Interviewer: The target is the twitching motility protein PilT from a Tissierellia bacterium: MVKIIAGGKGSGKTKRMIRMANEVAVDPHGSLFFIDGGNRNIFELNRNIRFINTDEFKINTPDLLYGFLCGILAGDYDTEKVYIDGIDYVGNLDSQALEEFIQKLEKLSKDNSVEFFLCFTTDEEQLTPANKERLI

The starting nanobody, numbered sequentially along its chain, is: QVKLQESGGGLVQPGESLTLSCAVSVRLSSFVMLGWYRQAPGKQREMVASILRNGEGFYLDSVKGRFTVSRDNTKNTVKLQMNSLKPEDTAIYYCNAIGLEGGEFKAYWGQGTQVTVSS

Here is the predicted structure of the unmutated complex.
């Protein structure tokens, strides 16, 4: 299952996702990963959460991000949840490209029994109907 | 100690092909991901291609369809087949390996090999 946290810049999306991740980290049932394009959030996360800075790996396209996520799951079969803070570092995705990426994540989620949480800046009215159904 | 050594770089004309090779000092199964990065003059290093244990490859959009990453687990080598080369592909190419050790990802890098596509 892929869940979306959307809203405008400064709407508290990242803070909300950090709180959700930290709540799960108190008693996790598997590995927790938090993926971000920078290091500014690392000190707000519970130490049980594995932090990944995509800039260290120069991940800058959706295909490369998807391959990296596959690599995480291949390296840790006990992964429970993956939190992704933004996707602007993979370029500007129009609504169709975003939906195609999220459908790849849905398949990855089903095949590996992993929950994805995706946080990004957008106007909720610009989301596809399928992505509106993923809003939390 | 993990060591990565690239070979196969050189000077080519536009439209030509090159094959880069990376010799890895340990079994490739030690890594969750292997791949290639490049750095053009005055640019930041960028991931070009990656390959998983199962052989599935992922690519930078500008090289997709022209470049193919592969791995030979018997010879402990990773290759990058570069077809239809363009001047914008000119860069130092680096082999990269990523392992998961104690719950943390570790990246290993080669020294790099120069690819120059004349204009």
């Amino acid at each position: 299952m892929v869940k979306i946290i959307a809203g405008g810049k400064g709407s508290g999306k990242t803070k909300r996702m950090i709180r959700m991740a930290n709540e799960v980290a108190v008693d996790p049932h598997g590995s927790l990963f938090f993926i971000d394009g920078g290091n500014r959030n690392i000190f707000e996360l519970n130490r049980n959460i594995r932090f990944i800075n995509t800039d260290e790996f120069k991940i800058n396209t959706p295909d490369l991000l998807y391959g990296f996520l596959c690599g995480i799951l291949a390296g840790d079969y006990d992964t429970e949840k993956v939190y992704i803070d933004g996707i602007d570092y993979v370029g500007n995705l129009d609504s169709q490209a975003l939906e195609e990426f999220i459908q790849k994540l849905e398949k990855l989620s089903k095949d590996n029994s992993v929950e994805f949480f995706l946080c990004f800046t957008t106007d909720e009215e610009q989301l596809t109907p399928a992505n509106k159904e993923r809003l939390i | 100690q993990v060591k990565l050594q690239e070979s196969g770089g050189g000077l080519v004309q536009p439209g030509e092909s090159l094959t880069l090779s990376c010799a890895v000092s340990v079994r490739l199964s030690s890594f969750v991901m292997l791949g290639w990065y490049r750095q053009a003059p005055g640019k930041q290093r960028e991931m070009v291609a990656s390959i998983l244990r199962n052989g599935e490859g992922f690519y930078l959009d500008s090289v997709k369809g022209r470049f193919t990453v592969s791995r030979d687990n018997t010879k402990n080598t990773v290759k990058l087949q570069m077809n239809s080369l363009k001047p914008e592909d000119t860069a130092i190419y680096y082999c990269n390996a990523i392992g998961l050790e104690g719950g943390e990802f570790k990246a290993y890098w080669g020294q790099g090999t120069q690819v120059t596509v004349s204009s």

Designer: Every structure and outcome here comes from a computational model's predictions, not from an assay.

Interviewer: The first design changes the binder's phenylalanine 58 to methionine and glycine 103 to proline. What happens?

Designer: The predicted effect is strongly negative. Phe58 in CDR2 lies against the target's helical Asp63, Tyr66 and Gly67, while Gly103 in CDR3 grazes target Arg50. With both replaced, the model cannot place the binder reliably. Losing the ring or stiffening the loop could each be responsible.

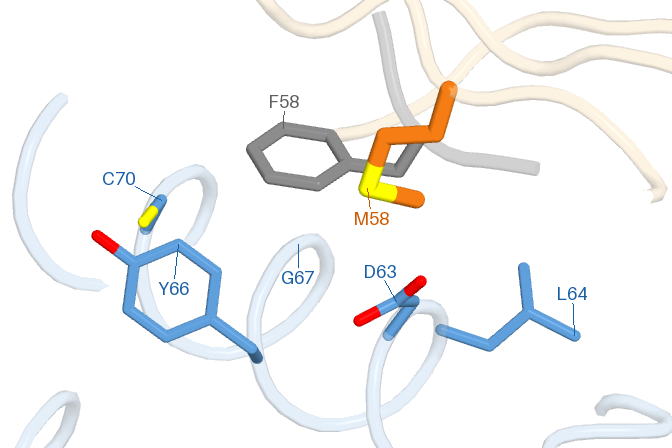
Phenylalanine 58 to methionine near target Asp63, Tyr66 and Gly67, with the old side chain gray, the new one orange and the target blue. The close-ups each come from a single predicted structure, whose polar contacts are dashed; the description keeps to bonds found in a majority of the models.

Interviewer: What about alanine 107 to glutamine?

Designer: Predicted affinity rises. Ala107 in CDR3 only brushes target Phe57. Glutamine rests against that ring and hydrogen bonds to the backbone of target Glu56, so its added reach and polar tip probably both help. This becomes the baseline.

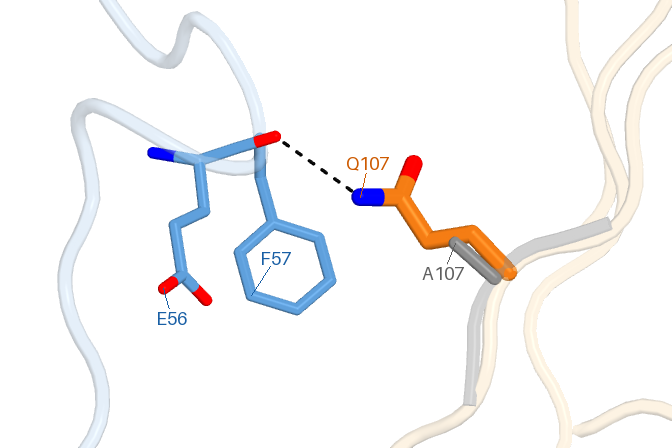
Alanine 107 to glutamine, beside target Glu56 and Phe57.

Interviewer: Next come tyrosine 59 to leucine and glycine 103 to asparagine.

Designer: That design underperforms badly in silico. In the baseline, Tyr59 in CDR2 hydrogen bonds to target Asp63, and Gly103 to target Arg50, both through the binder's backbone. The variant has no dependable pose. New side chains might disturb those backbone shapes, but I cannot separate the edits.

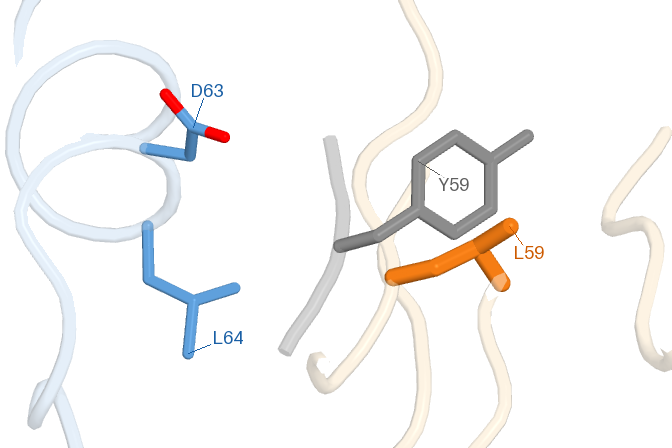
Tyrosine 59 to leucine, near target Asp63 and Leu64.

Interviewer: Does glutamate 104 to arginine matter?

Designer: The predicted effect is neutral. Neither side chain keeps a steady hold on the target from this CDR3 position, which may be why reversing the charge is tolerated. The baseline keeps glutamate.

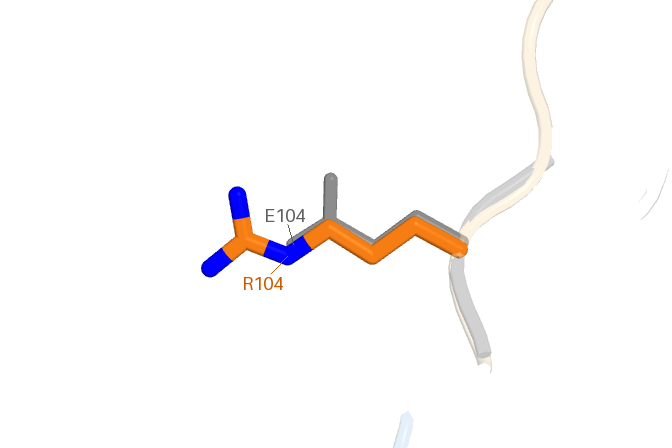
Glutamate 104 to arginine, with no target residue close enough to draw.

Interviewer: And phenylalanine 105 to proline?

Designer: It outperforms the baseline in silico and is carried forward. Phe105 in CDR3 sits against target Phe33, Ile52 and Ile72. Proline keeps both isoleucines and trades Phe33 for Phe57. Elsewhere, binder Val32 meets target Gly71 and binder Ile98 meets target Phe68. A smaller residue may let the loop settle better into this hydrophobic patch. The gain comes even though binder Phe58 and Tyr59 lose their hold on target Asp63, and binder Asp61 moves near that like charge.

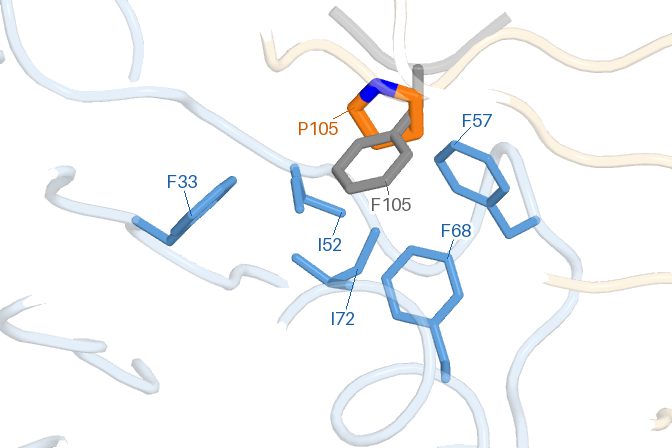
Phenylalanine 105 to proline, among target Phe33, Ile52, Phe57, Phe68 and Ile72.

Interviewer: How does arginine 53 to lysine fare?

Designer: Predicted affinity holds about level. Arg53 in CDR2 now only skims target Ala74 and Gly75, and lysine makes no lasting contact. Binder Leu100 also slips off target Asp76. These contacts seem to matter little, and arginine stays.

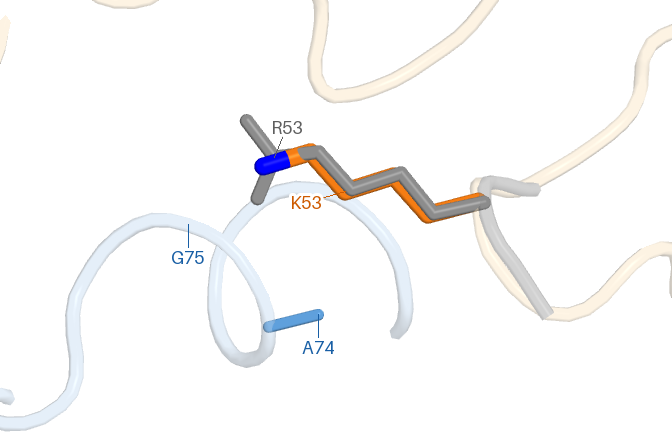
Arginine 53 to lysine, near target Ala74 and Gly75.

Interviewer: Suppose we change proline 105 to leucine.

Designer: The two are about equal by the score. Leucine keeps target Ile52 and Phe57 and touches Phe68 instead of Ile72. Binder Phe58 and Tyr59 recover their contacts with target Asp63, while binder Ile98 leaves target Phe68 and binder Glu104 leaves target Arg50. Proline stays, but its rigidity appears unnecessary, since another aliphatic side chain serves as well.

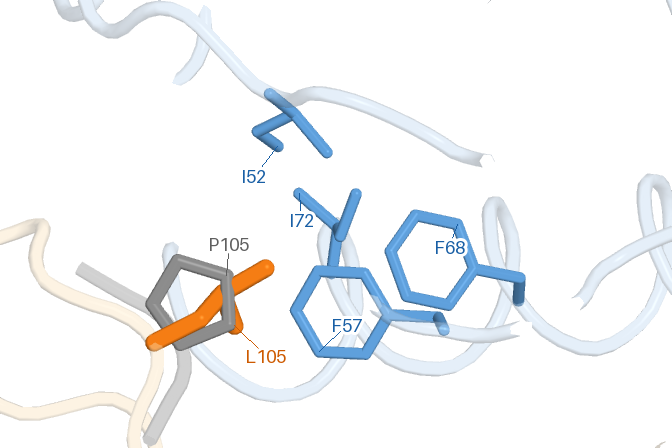
Proline 105 to leucine, among target Ile52, Phe57, Phe68 and Ile72.

Interviewer: What does phenylalanine 58 to isoleucine do?

Designer: Predicted affinity falls sharply. Phe58 covers target Tyr66 and Gly67, and with isoleucine the model finds no convincing arrangement. Glycine leaves the helix surface exposed, so a flat ring can lie close there. A branched side chain probably cannot, despite being hydrophobic.

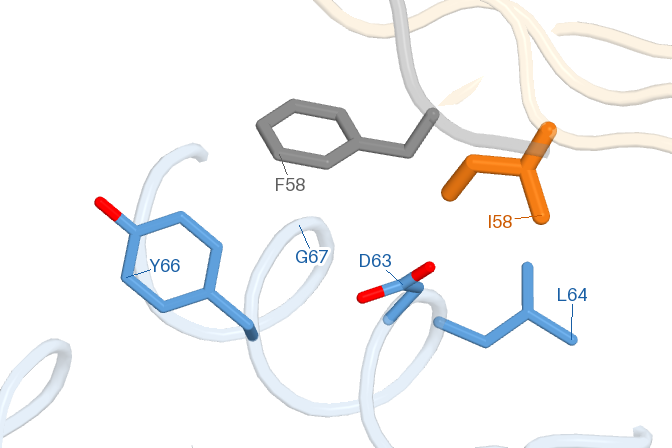
Phenylalanine 58 to isoleucine, near target Asp63, Leu64, Tyr66 and Gly67.

Interviewer: Now take phenylalanine 58 to histidine with glutamine 107 to isoleucine.

Designer: The pair is far inferior by the score. Histidine touches target Asp63 in place of Tyr66 and Gly67. Ile107 still meets target Phe57, but its side chain cannot hydrogen bond to the Glu56 backbone. Binder Leu52 also loses target Cys70, and binder Leu100 loses target Asp76. Either edit could be costly, as each gives up a contact that looks useful.

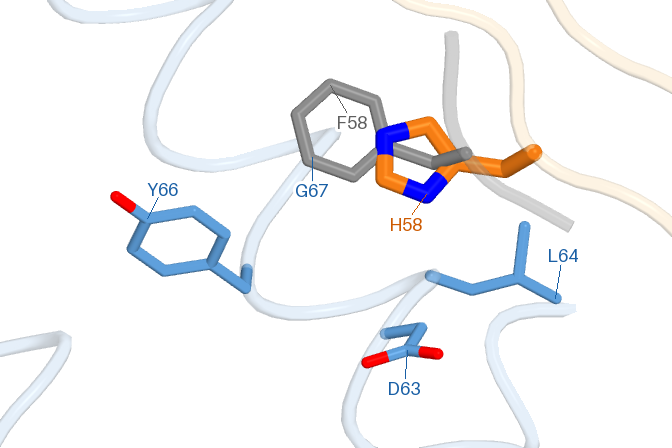
Phenylalanine 58 to histidine, near target Asp63, Leu64, Tyr66 and Gly67.

Interviewer: What comes of methionine 33 to phenylalanine with tyrosine 59 to phenylalanine?

Designer: The predicted effect is negative, and large. In CDR1, the new ring extends methionine's contact with target Phe68 to Gly67 and Gly71. Position 59 barely reaches the target before or after. In CDR3, Gly102 gains a backbone hydrogen bond to target Arg50, but Ile98, Leu100 and Glu104 lose target Phe68, Asp76 and Arg50, respectively. The ring at 33 may crowd that loop, though the lost tyrosine hydroxyl could also matter.

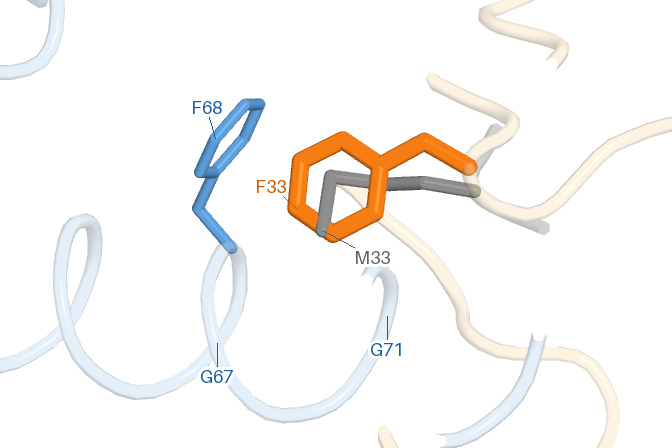
Methionine 33 to phenylalanine, beside target Gly67, Phe68 and Gly71.

Interviewer: And methionine 33 to isoleucine with glutamate 104 to arginine?

Designer: This design is superior by the score, and both edits enter the baseline. Ile33 keeps target Phe68 and adds Gly71, while Arg104 leans on target Arg50 as glutamate did. Binder Leu100 lets go of target Asp76. The arginine edit was neutral on an earlier baseline, so I suspect a snug fit of isoleucine against the helix, but that edit is not tested alone.

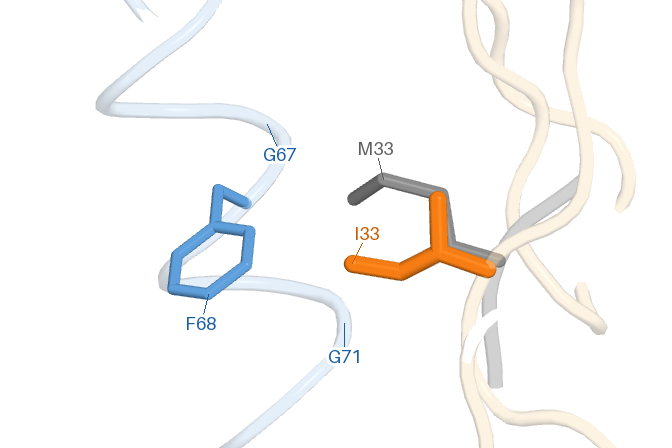
Methionine 33 to isoleucine, beside target Gly67, Phe68 and Gly71.

Interviewer: What if we now change proline 105 to phenylalanine?

Designer: Predicted affinity falls, so proline remains. The ring regains target Phe33 but gives up Phe57, and binder Ile98 loses target Phe68. Restored contacts from binder Phe58 and Tyr59 to target Asp63 do not compensate. Proline and leucine both reach target Phe57, which may be their advantage over phenylalanine.

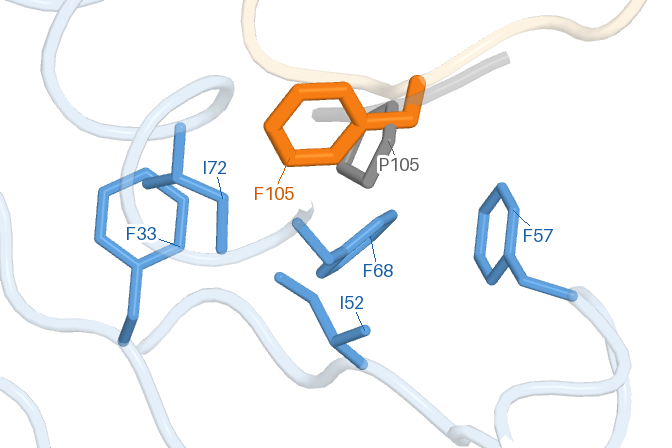
Proline 105 to phenylalanine, among target Phe33, Ile52, Phe57, Phe68 and Ile72.

Interviewer: How about leucine 52 to arginine?

Designer: It underperforms by a wide margin in silico. Leu52 in CDR2 rests on target Cys70, and with arginine no trustworthy pose emerges. A long, charged side chain is probably hard to bury against this largely nonpolar stretch of helix.

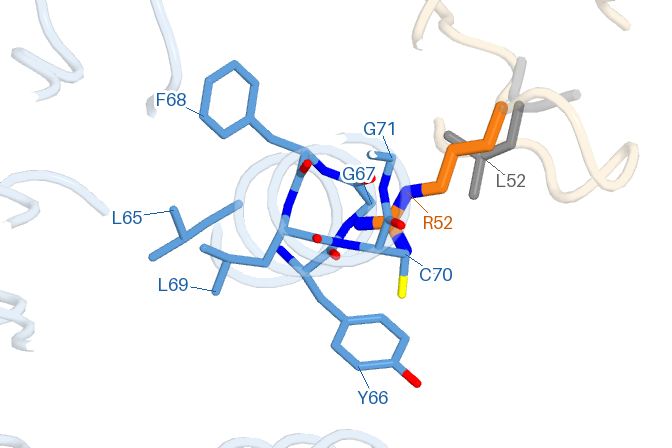
Leucine 52 to arginine, laid onto the earlier design's pose, near target Tyr66, Gly67 and Cys70.

Interviewer: Consider phenylalanine 58 to isoleucine together with glycine 103 to glutamate.

Designer: There is a steep fall in predicted affinity. The baseline has Phe58 over target Tyr66 and Gly67, and the Gly103 backbone bonded to target Arg50, whereas the variant cannot be placed with confidence. Isoleucine alone did the same earlier, so all we learn about glutamate is that it does not rescue the design.

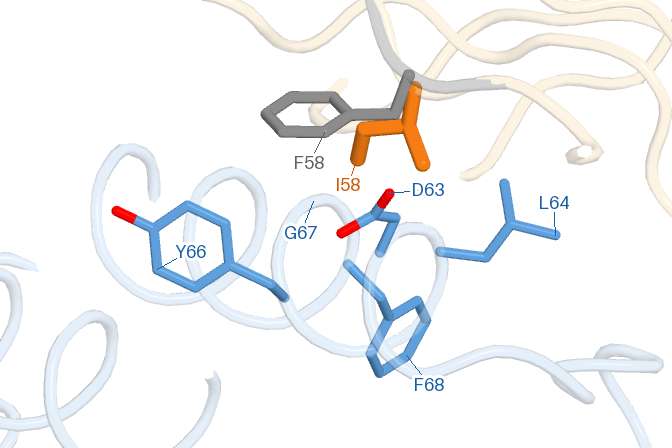
Phenylalanine 58 to isoleucine, laid onto the earlier design's pose, near target Asp63, Tyr66 and Gly67.

Interviewer: And leucine 100 to tyrosine?

Designer: The predicted effect is heavily negative. Leu100 in CDR3 touches target Gly75. Tyrosine keeps that, adds target Phe33, Ile72 and Asp76, and hydrogen bonds to target Arg50. Binder Asp61 even moves away from target Asp63. These contacts look favorable and do not explain the loss.

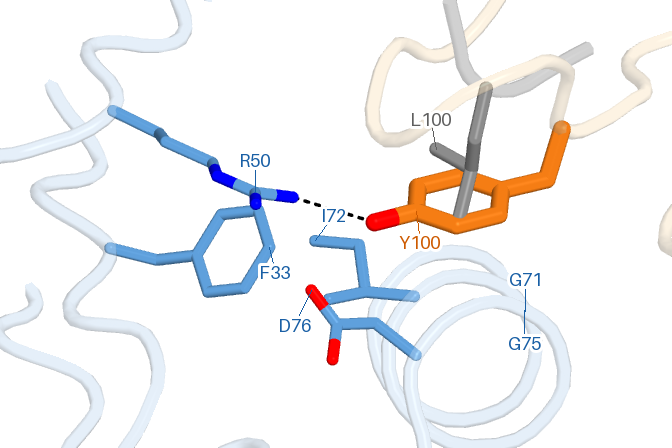
Leucine 100 to tyrosine, among target Phe33, Arg50, Ile72, Gly75 and Asp76.

Interviewer: Which design is best overall?

Designer: The one carrying methionine 33 to isoleucine, glutamate 104 to arginine, phenylalanine 105 to proline and alanine 107 to glutamine. It far outperforms the start in silico, with a confidently predicted interface.

Its sequence is: QVKLQESGGGLVQPGESLTLSCAVSVRLSSFVILGWYRQAPGKQREMVASILRNGEGFYLDSVKGRFTVSRDNTKNTVKLQMNSLKPEDTAIYYCNAIGLEGGRPKQYWGQGTQVTVSS

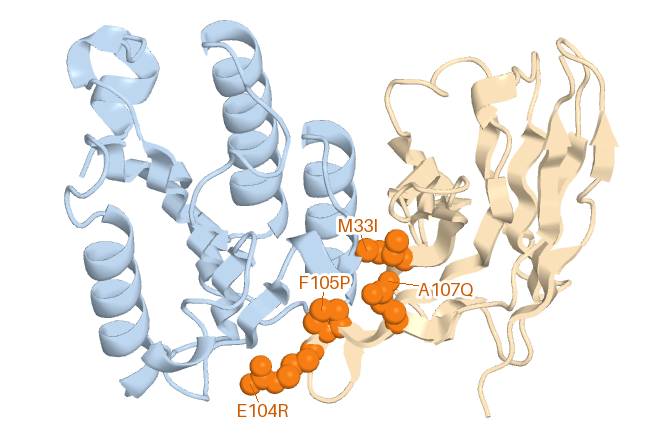
The final complex, with the target pale blue, the binder pale orange and the side chains that differ from the start as orange spheres.

Interviewer: What does this target want from a binder?

Designer: The predictions favor close hydrophobic cover of the target helix running through Tyr66 to Gly71. That means phenylalanine at binder position 58, leucine at 52 and probably isoleucine at 33. In CDR3, they favor proline or leucine at 105 against target Ile52 and Phe57, and glutamine at 107 to reach the Glu56 backbone.

The modelled interface also relies on contacts that no edit tests. Binder Ile98 lies against target Phe57 and Phe68. In the framework, Tyr37 hydrogen bonds to the target's Phe57 backbone, Met47 covers target Leu64, and Lys64 forms a salt bridge with target Asp63.

Binder positions 53 and 104 tolerate the edits tried. Tyr59 and Gly103 are safest kept, although they change only in paired edits. The predictions argue against replacing Phe58, putting arginine at 52, or placing a large aromatic ring at 100, 105 and possibly 33, even where it touches more of the target.